User: The target is a luciferase-like domain-containing protein from Actinomycetes.

Target sequence: MRGPRSLAVSGDVADGTLLAEPVTPAYVRQALTHIAPSRPHRLVAYNIASVHDDPAAARAAVRPALEVVGEPDWRPHITPLLFHDELVSLRSRCDSPREFARALPDEWVGQLAVAGTPRQARSRLADLFDAGVSSAVLAPVGSDCLASLNSLAAVL

Starting minibinder sequence: MLKVYLENDKRILPIEKDGIIIPVAIPDKLEIDDEDDDNLVWSYENDDFFIGLYKDGDDYDVTSEEYD

Predicted structure:
Amino acid sequence: MRGPRSLAVSGDVADGTLLAEPVTPAYVRQALTHIAPSRPHRLVAYNIASVHDDPAAARAAVRPALEVVGEPDWRPHITPLLFHDELVSLRSRCDSPREFARALPDEWVGQLAVAGTPRQARSRLADLFDAGVSSAVLAPVGSDCLASLNSLAAVL
Amino acid sequence: MLKVYLENDKRILPIEKDGIIIPVAIPDKLEIDDEDDDNLVWSYENDDFFIGLYKDGDDYDVTSEEYD
Repeated sequence: MRGPRSLAVSGDVADGTLLAEPVTPAYVRQALTHIAPSRPHRLVAYNIASVHDDPAAARAAVRPALEVVGEPDWRPHITPLLFHDELVSLRSRCDSPREFARALPDEWVGQLAVAGTPRQARSRLADLFDAGVSSAVLAPVGSDCLASLNSLAAVL
Repeated sequence: MLKVYLENDKRILPIEKDGIIIPVAIPDKLEIDDEDDDNLVWSYENDDFFIGLYKDGDDYDVTSEEYD
């Protein structure tokens, strides 16, 4: 899925790739194999994000945004994951995308979004940068922009 | 320098540091955070850096400063 949101970052996205959420390290490595760049390549990775001192609260906040990841259009994002077969099986046992999101194991939520404590979020971001991400976009959840900014700024 | 842009009639502010981008939708009204100084409407600070969001007329500007 490559339908990412617009960014006001001045830059040369034409010489790079923007990956829509969910973006995992495994997905990044696979995408770079397919792109096979012959020179330095800019890769922007979009992920839904929530940061909280209580990691369960952070993960609960992002679950609604993960309703779609079990659907067929998201298979390219899911196929590189070690838990790919389990995720597909879980989706098949659910009657709806909403039920699927509620049933996701918490550790999968933390891999399909940047969701956890500031330390957990920074560790996840490091894994993304190590996989080849140039810029990581942390798309906040919720409607209160300053509250979201305050909590996500702890990752910086 | 970061820029504010419109998406669906909302202003999106991309706060950026060290390859991390936080796109934040700016509400229609923001209170001045301080009796300020330079129209500061929001800030974040720790021992390593300061980030400030400033109102400039009908627009917004972001500055940052690294500490020693």

Expert: All structures and binding outcomes discussed here come from computation, and none is an experimental measurement.

User: What does Y5→K/V24→A do to the binder?

Expert: Predicted binding is weaker. Binder Y5 rests against target L7, while lysine finds no lasting partner. A24 still reaches target L149, as valine does, but with a smaller side chain, and the binder shifts position. Reduced hydrophobic contact is a plausible cause, though either edit could be responsible.

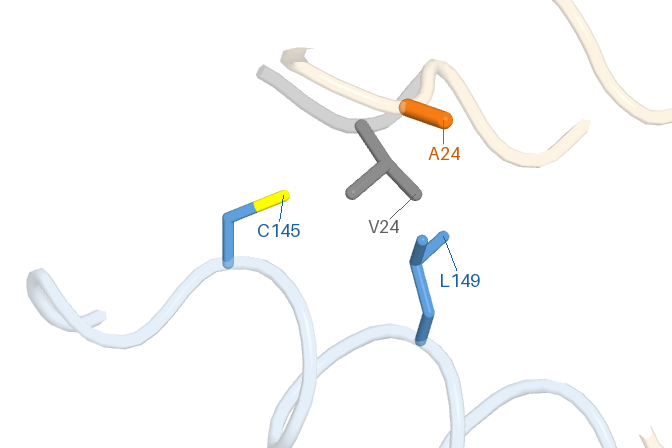
V24→A is shown near target C145 and L149, with the old side chain gray, the new one orange and target residues blue. Each close-up shows one of several predicted models, with close polar atoms joined by dashes; the description keeps to bonds found in a majority of the models.

User: What about S43→G, in the fourth strand?

Expert: Predicted binding is essentially unchanged. Serine only grazes target N150, so losing that contact seems to cost little. The parent sequence stays as it is.

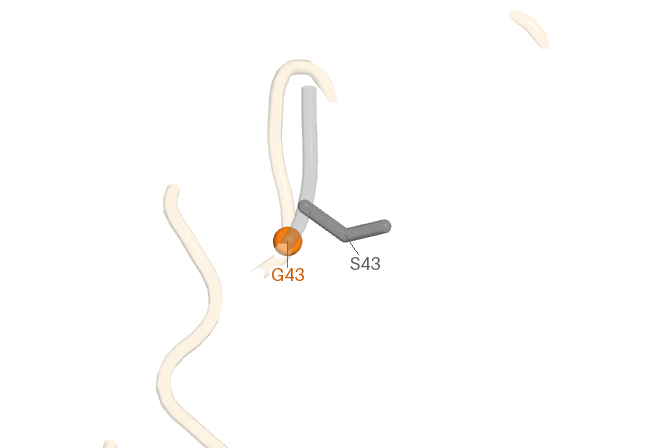
S43→G is shown with no target residue close enough to draw.

User: And I21→V, in the third strand?

Expert: The mutant is about level with the parent sequence by the score. Both residues form backbone hydrogen bonds with target A136 and L138 and lie against V137, pairing with a target strand. Valine is also branched and suited to strands, which probably explains the tolerance. The parent sequence keeps I21.

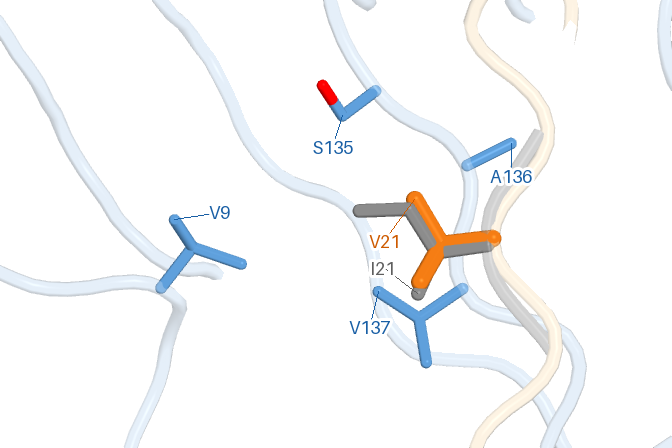
I21→V is shown with target V9, S135, A136 and V137.

User: How does E7→Q/G19→V fare?

Expert: Computed binding goes down sharply, and the model cannot place the binder reliably. In the parent sequence, E7 has no stable target contact, whereas loop residue G19 forms a backbone hydrogen bond with target A136. Valine may crowd that spot or resist a bend that glycine allows, but this mutant does not separate the edits.

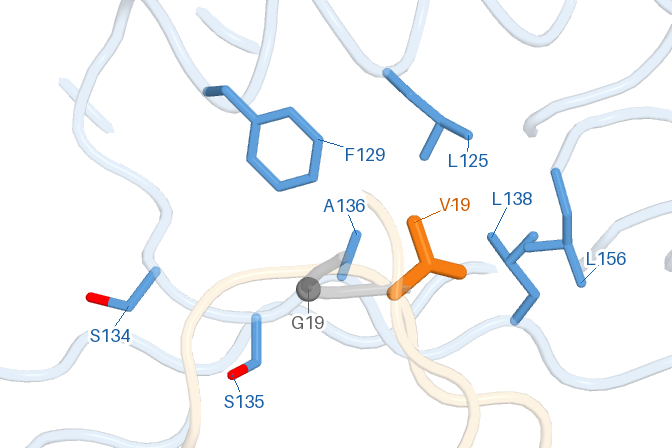
G19→V is shown with nearby target residues, including F129, S135 and A136.

User: What happens with Y44→N/F49→D?

Expert: This mutant is far less likely to bind, by the model, and has no dependable bound structure. Binder Y44 normally covers target A153 in a helix, and F49 meets target L156. Polar or charged replacements would suit these nonpolar partners poorly, although each edit's share is unknown.

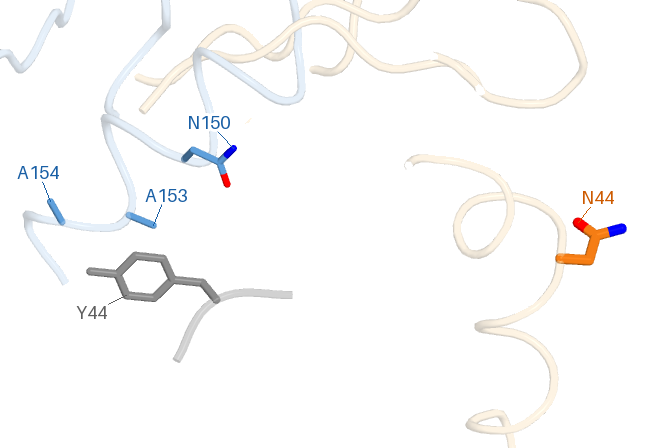
Y44→N is overlaid on the parent sequence's pose, near target N150, A153 and A154.

User: What does the loop edit D18→Q give?

Expert: Predicted binding stays about the same. Both side chains only brush target F129. Binder E7 and P23 pick up contacts with target S6 and L7, respectively, without evident benefit, and the edit is not kept.

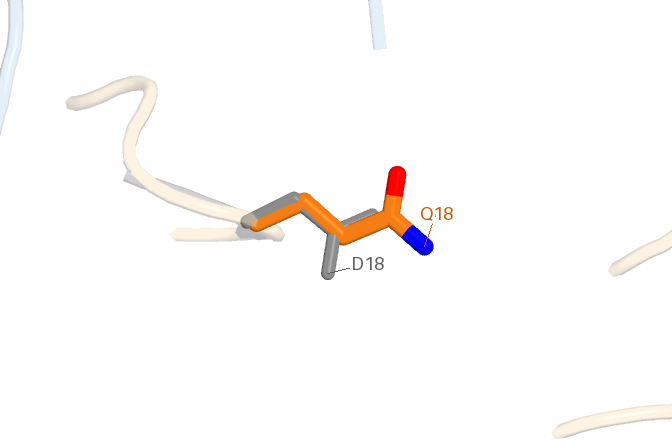
D18→Q is shown with no target residue within drawing range.

User: What about P23→S/A25→E, in the third strand?

Expert: Predicted binding is stronger, and this mutant becomes the parent sequence. P23 lies against target V137, A139 and P140, while S23 instead forms a backbone hydrogen bond with target L138. Serine has the backbone NH that proline lacks, so it may extend the strand pairing. Binder V24 also gains contact with target P140, and E25, like alanine, just skims target C145. The new bond is an attractive explanation, but neither edit is tested alone.

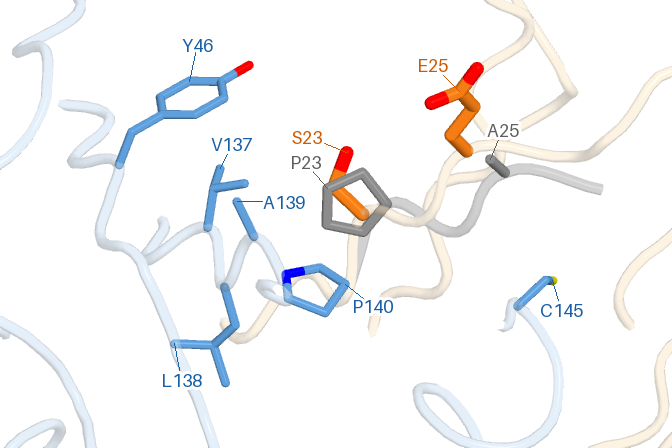
P23→S/A25→E is shown with target residues including V137, L138, A139, P140 and C145.

User: How does G19→P/Y44→E compare?

Expert: It is greatly inferior by the score, with no trustworthy placement on the target. Proline could disrupt the backbone bond from binder G19 to target A136, and glutamate replaces the ring over target A153 with a charge. Either or both could account for the drop.

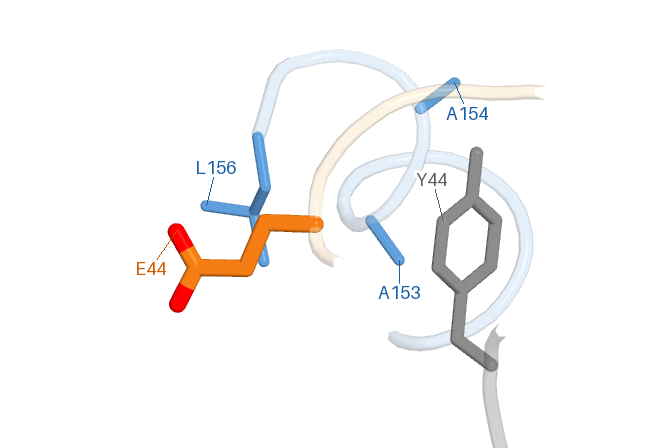
Y44→E is overlaid on the parent sequence's pose, near target A153, A154 and L156.

User: What is the effect of I20→E?

Expert: Predicted binding is greatly reduced, and the model settles on no convincing complex. Binder I20 nestles among target L125, F129, L138 and L156. Burying a carboxylate in this hydrophobic pocket would be costly, and since this is the only edit, the position appears critical.

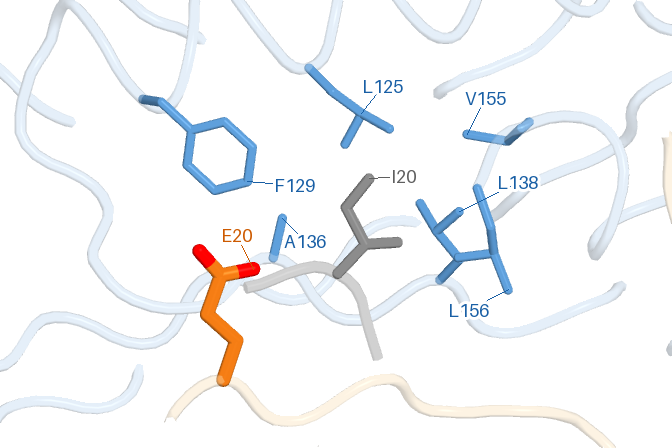
I20→E is overlaid on the parent sequence's pose, among target residues including L125, F129, L138 and L156.

User: And P14→I, in the second strand?

Expert: Computed binding goes up greatly, so the edit joins the parent sequence. Neither residue holds a contact with the target, but other contacts rearrange. Binder L13 now meets target L149, I21 meets target S135 and L30 meets target C145, while binder I15 and W42 loosen their contacts with target L149 and A153, respectively. The effect looks indirect: isoleucine favors strands far more than proline does, and may help the binder's sheet present its interface residues.

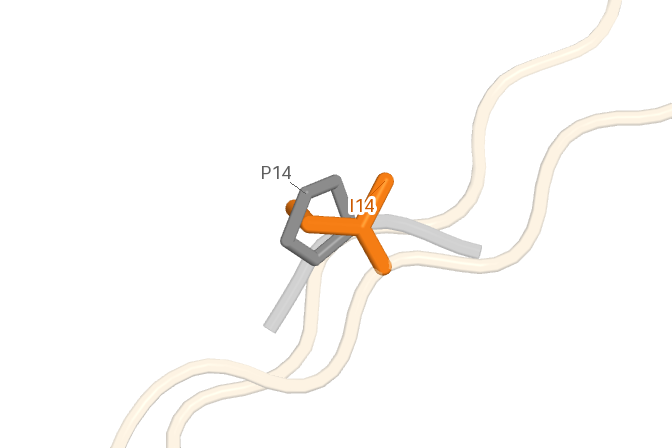
P14→I is shown with no target residue near enough to appear.

User: What follows from I26→G?

Expert: The mutant is less likely to bind, by the model. Loop residue I26 touches target C145 and L149 only lightly, and glycine loses that contact. Binder V24 and P27 also come away from target C145, which suggests that isoleucine helps hold its neighbors in place.

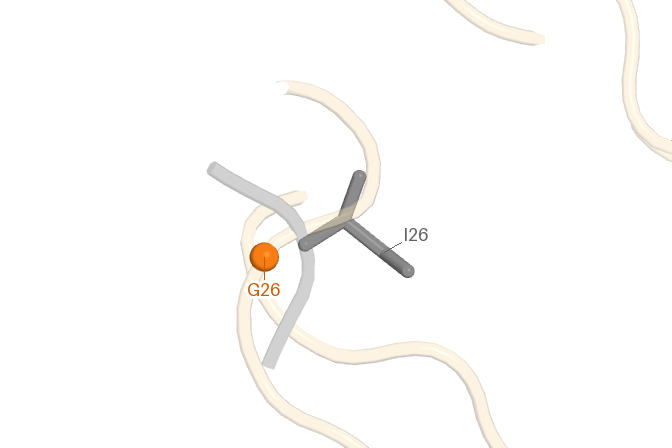
I26→G is shown with the old binder overlaid on the new pose and no target residue close enough to draw.

User: How about W42→Y, in the fourth strand?

Expert: Predicted binding is reduced. Like tryptophan, tyrosine lies against target L146 and L149 and hydrogen bonds to N150. However, the contacts that binder L13, I21 and L30 gain with P14→I disappear, while I15 returns to target L149. The larger tryptophan ring may seat the binder better against this helix, so it stays.

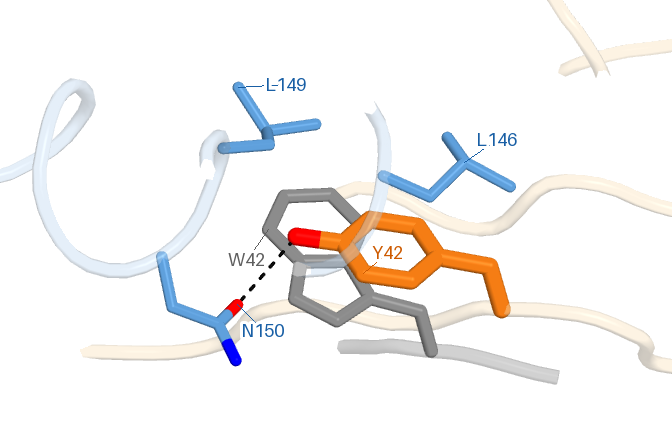
W42→Y is shown with target L146, L149 and N150.

User: What does V62→L do?

Expert: Computed binding hardly moves. Neither side chain, in the binder's sixth strand, makes steady contact with the target, and the parent sequence retains valine.

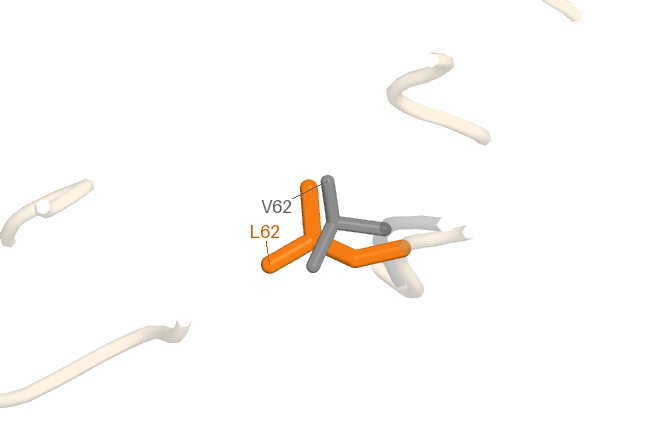
V62→L is shown without target residues, as none is close enough.

User: And D18→E?

Expert: Predicted binding is effectively unchanged. Glutamate keeps the charge and adds length, but has the same glancing contact with target F129. It is not carried forward.

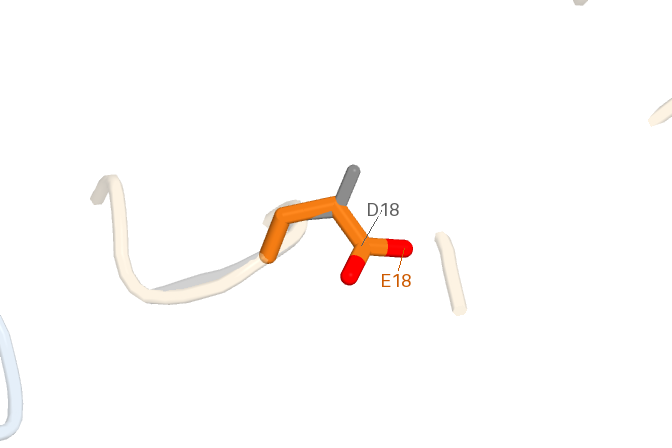
D18→E is shown with no target residue in drawing range.

User: What comes of Y44→F?

Expert: By the model, this mutant is about as likely to bind as the parent sequence. Phenylalanine keeps the contact with target A153 and adds A154. The hydroxyl seems dispensable, consistent with the ring doing the work against these small nonpolar residues. Y44 remains.

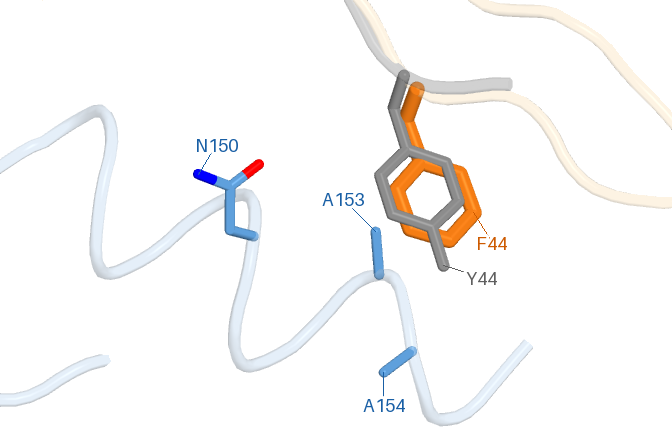
Y44→F is shown with target N150, A153 and A154.

User: What about I22→Y/W42→M?

Expert: Predicted binding is much weaker, and the binder's placement becomes uncertain. Binder I22 fits against target L152 and L156, where tyrosine may be too bulky. Methionine lacks the broad ring that W42 lays on target L146 and L149, along with its NH for bonding to N150. The loss cannot be assigned to one edit.

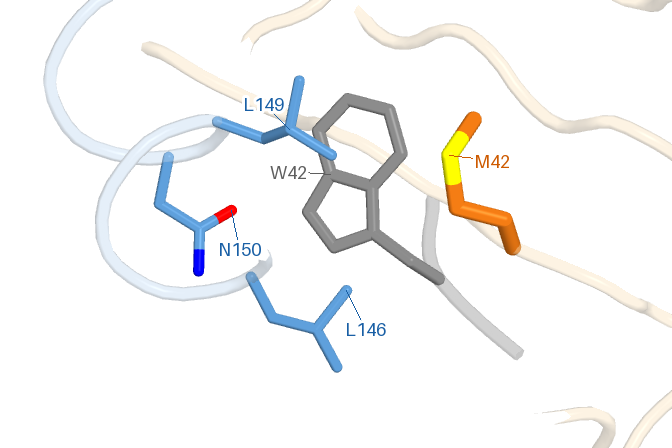
W42→M is overlaid on the parent sequence's pose, near target L146, L149 and N150.

User: How does the loop edit P27→Y turn out?

Expert: The score puts it roughly even with the parent sequence. Proline sits against target C145, whereas tyrosine only grazes target S143. The proline contact therefore appears nonessential, though the edit is not adopted.

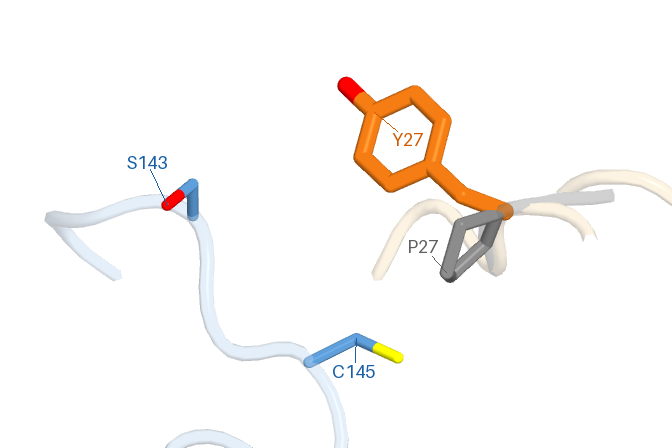
P27→Y is shown with target S143 and C145.

User: What happens with I15→Y, in the second strand?

Expert: Computed binding goes down steeply. Isoleucine lightly touches target L149 and L156, while tyrosine presses against L156, and binder W42 adds packing against target N150. These contacts do not explain the loss. The larger ring might disturb the binder's own packing, but that is conjecture.

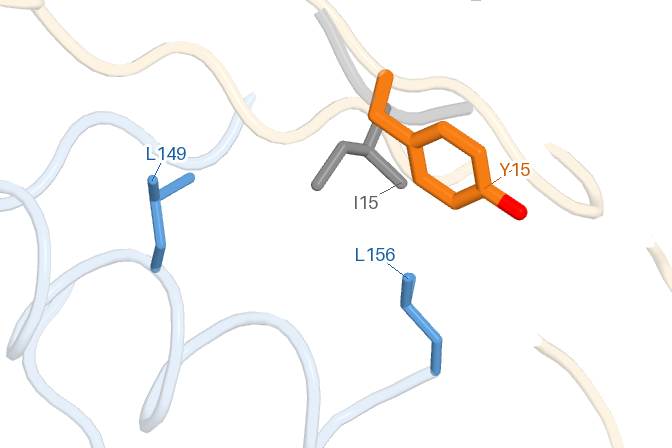
I15→Y is shown with target L149 and L156.

User: And D18→A?

Expert: Predicted binding is again about the same, and D18 stays. Alanine skims target F129 just as aspartate, glutamine and glutamate do, so neither charge nor length seems to matter much here.

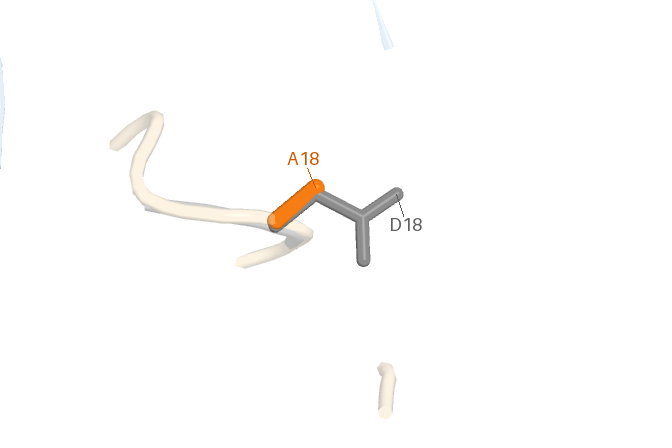
D18→A is shown with no target residue close enough to include.

User: Which design is best overall, and what does this target want from a binder?

Expert: The best carries P14→I/P23→S/A25→E. Its predicted binding is much stronger than the starting design's, and the model is confident in its interface.

Final sequence: MLKVYLENDKRILIIEKDGIIISVEIPDKLEIDDEDDDNLVWSYENDDFFIGLYKDGDDYDVTSEEYD

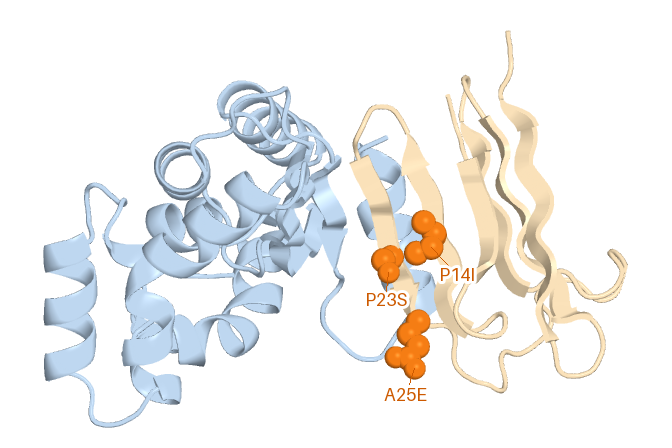
The whole final complex is shown with the target pale blue, the binder pale orange and side chains that differ from the start as orange spheres.

The predictions favor a binder that pairs with the target's strand and covers the neighboring hydrophobic surface. Binder G19, I21 and S23 supply backbone hydrogen bonds to target A136 and L138, with valine serving as well as isoleucine at 21. Binder I20 fills the pocket of target L125, F129, L138 and L156, and a hydrophobic side chain there is clearly preferred to glutamate.

Along the target's helical surface from C145 to A153, and at L156 beyond it, the favored design places mostly nonpolar side chains: binder L13, I22, V24, L30 and F49. Tryptophan is preferred to tyrosine at binder 42, where it combines packing with a hydrogen bond to target N150, and either tyrosine or phenylalanine suits 44. Support matters too: the predictions favor replacing the strand proline at binder 14 with isoleucine, and the pair of edits that removes the one at 23. Binder positions 18, 27, 43 and 62 tolerate the edits tried.

The predictions argue against glutamate at binder 20, tyrosine at 15 and glycine at 26. Replacing G19, enlarging I22 or putting polar residues at 44 and 49 also looks risky, though that evidence comes only from paired edits.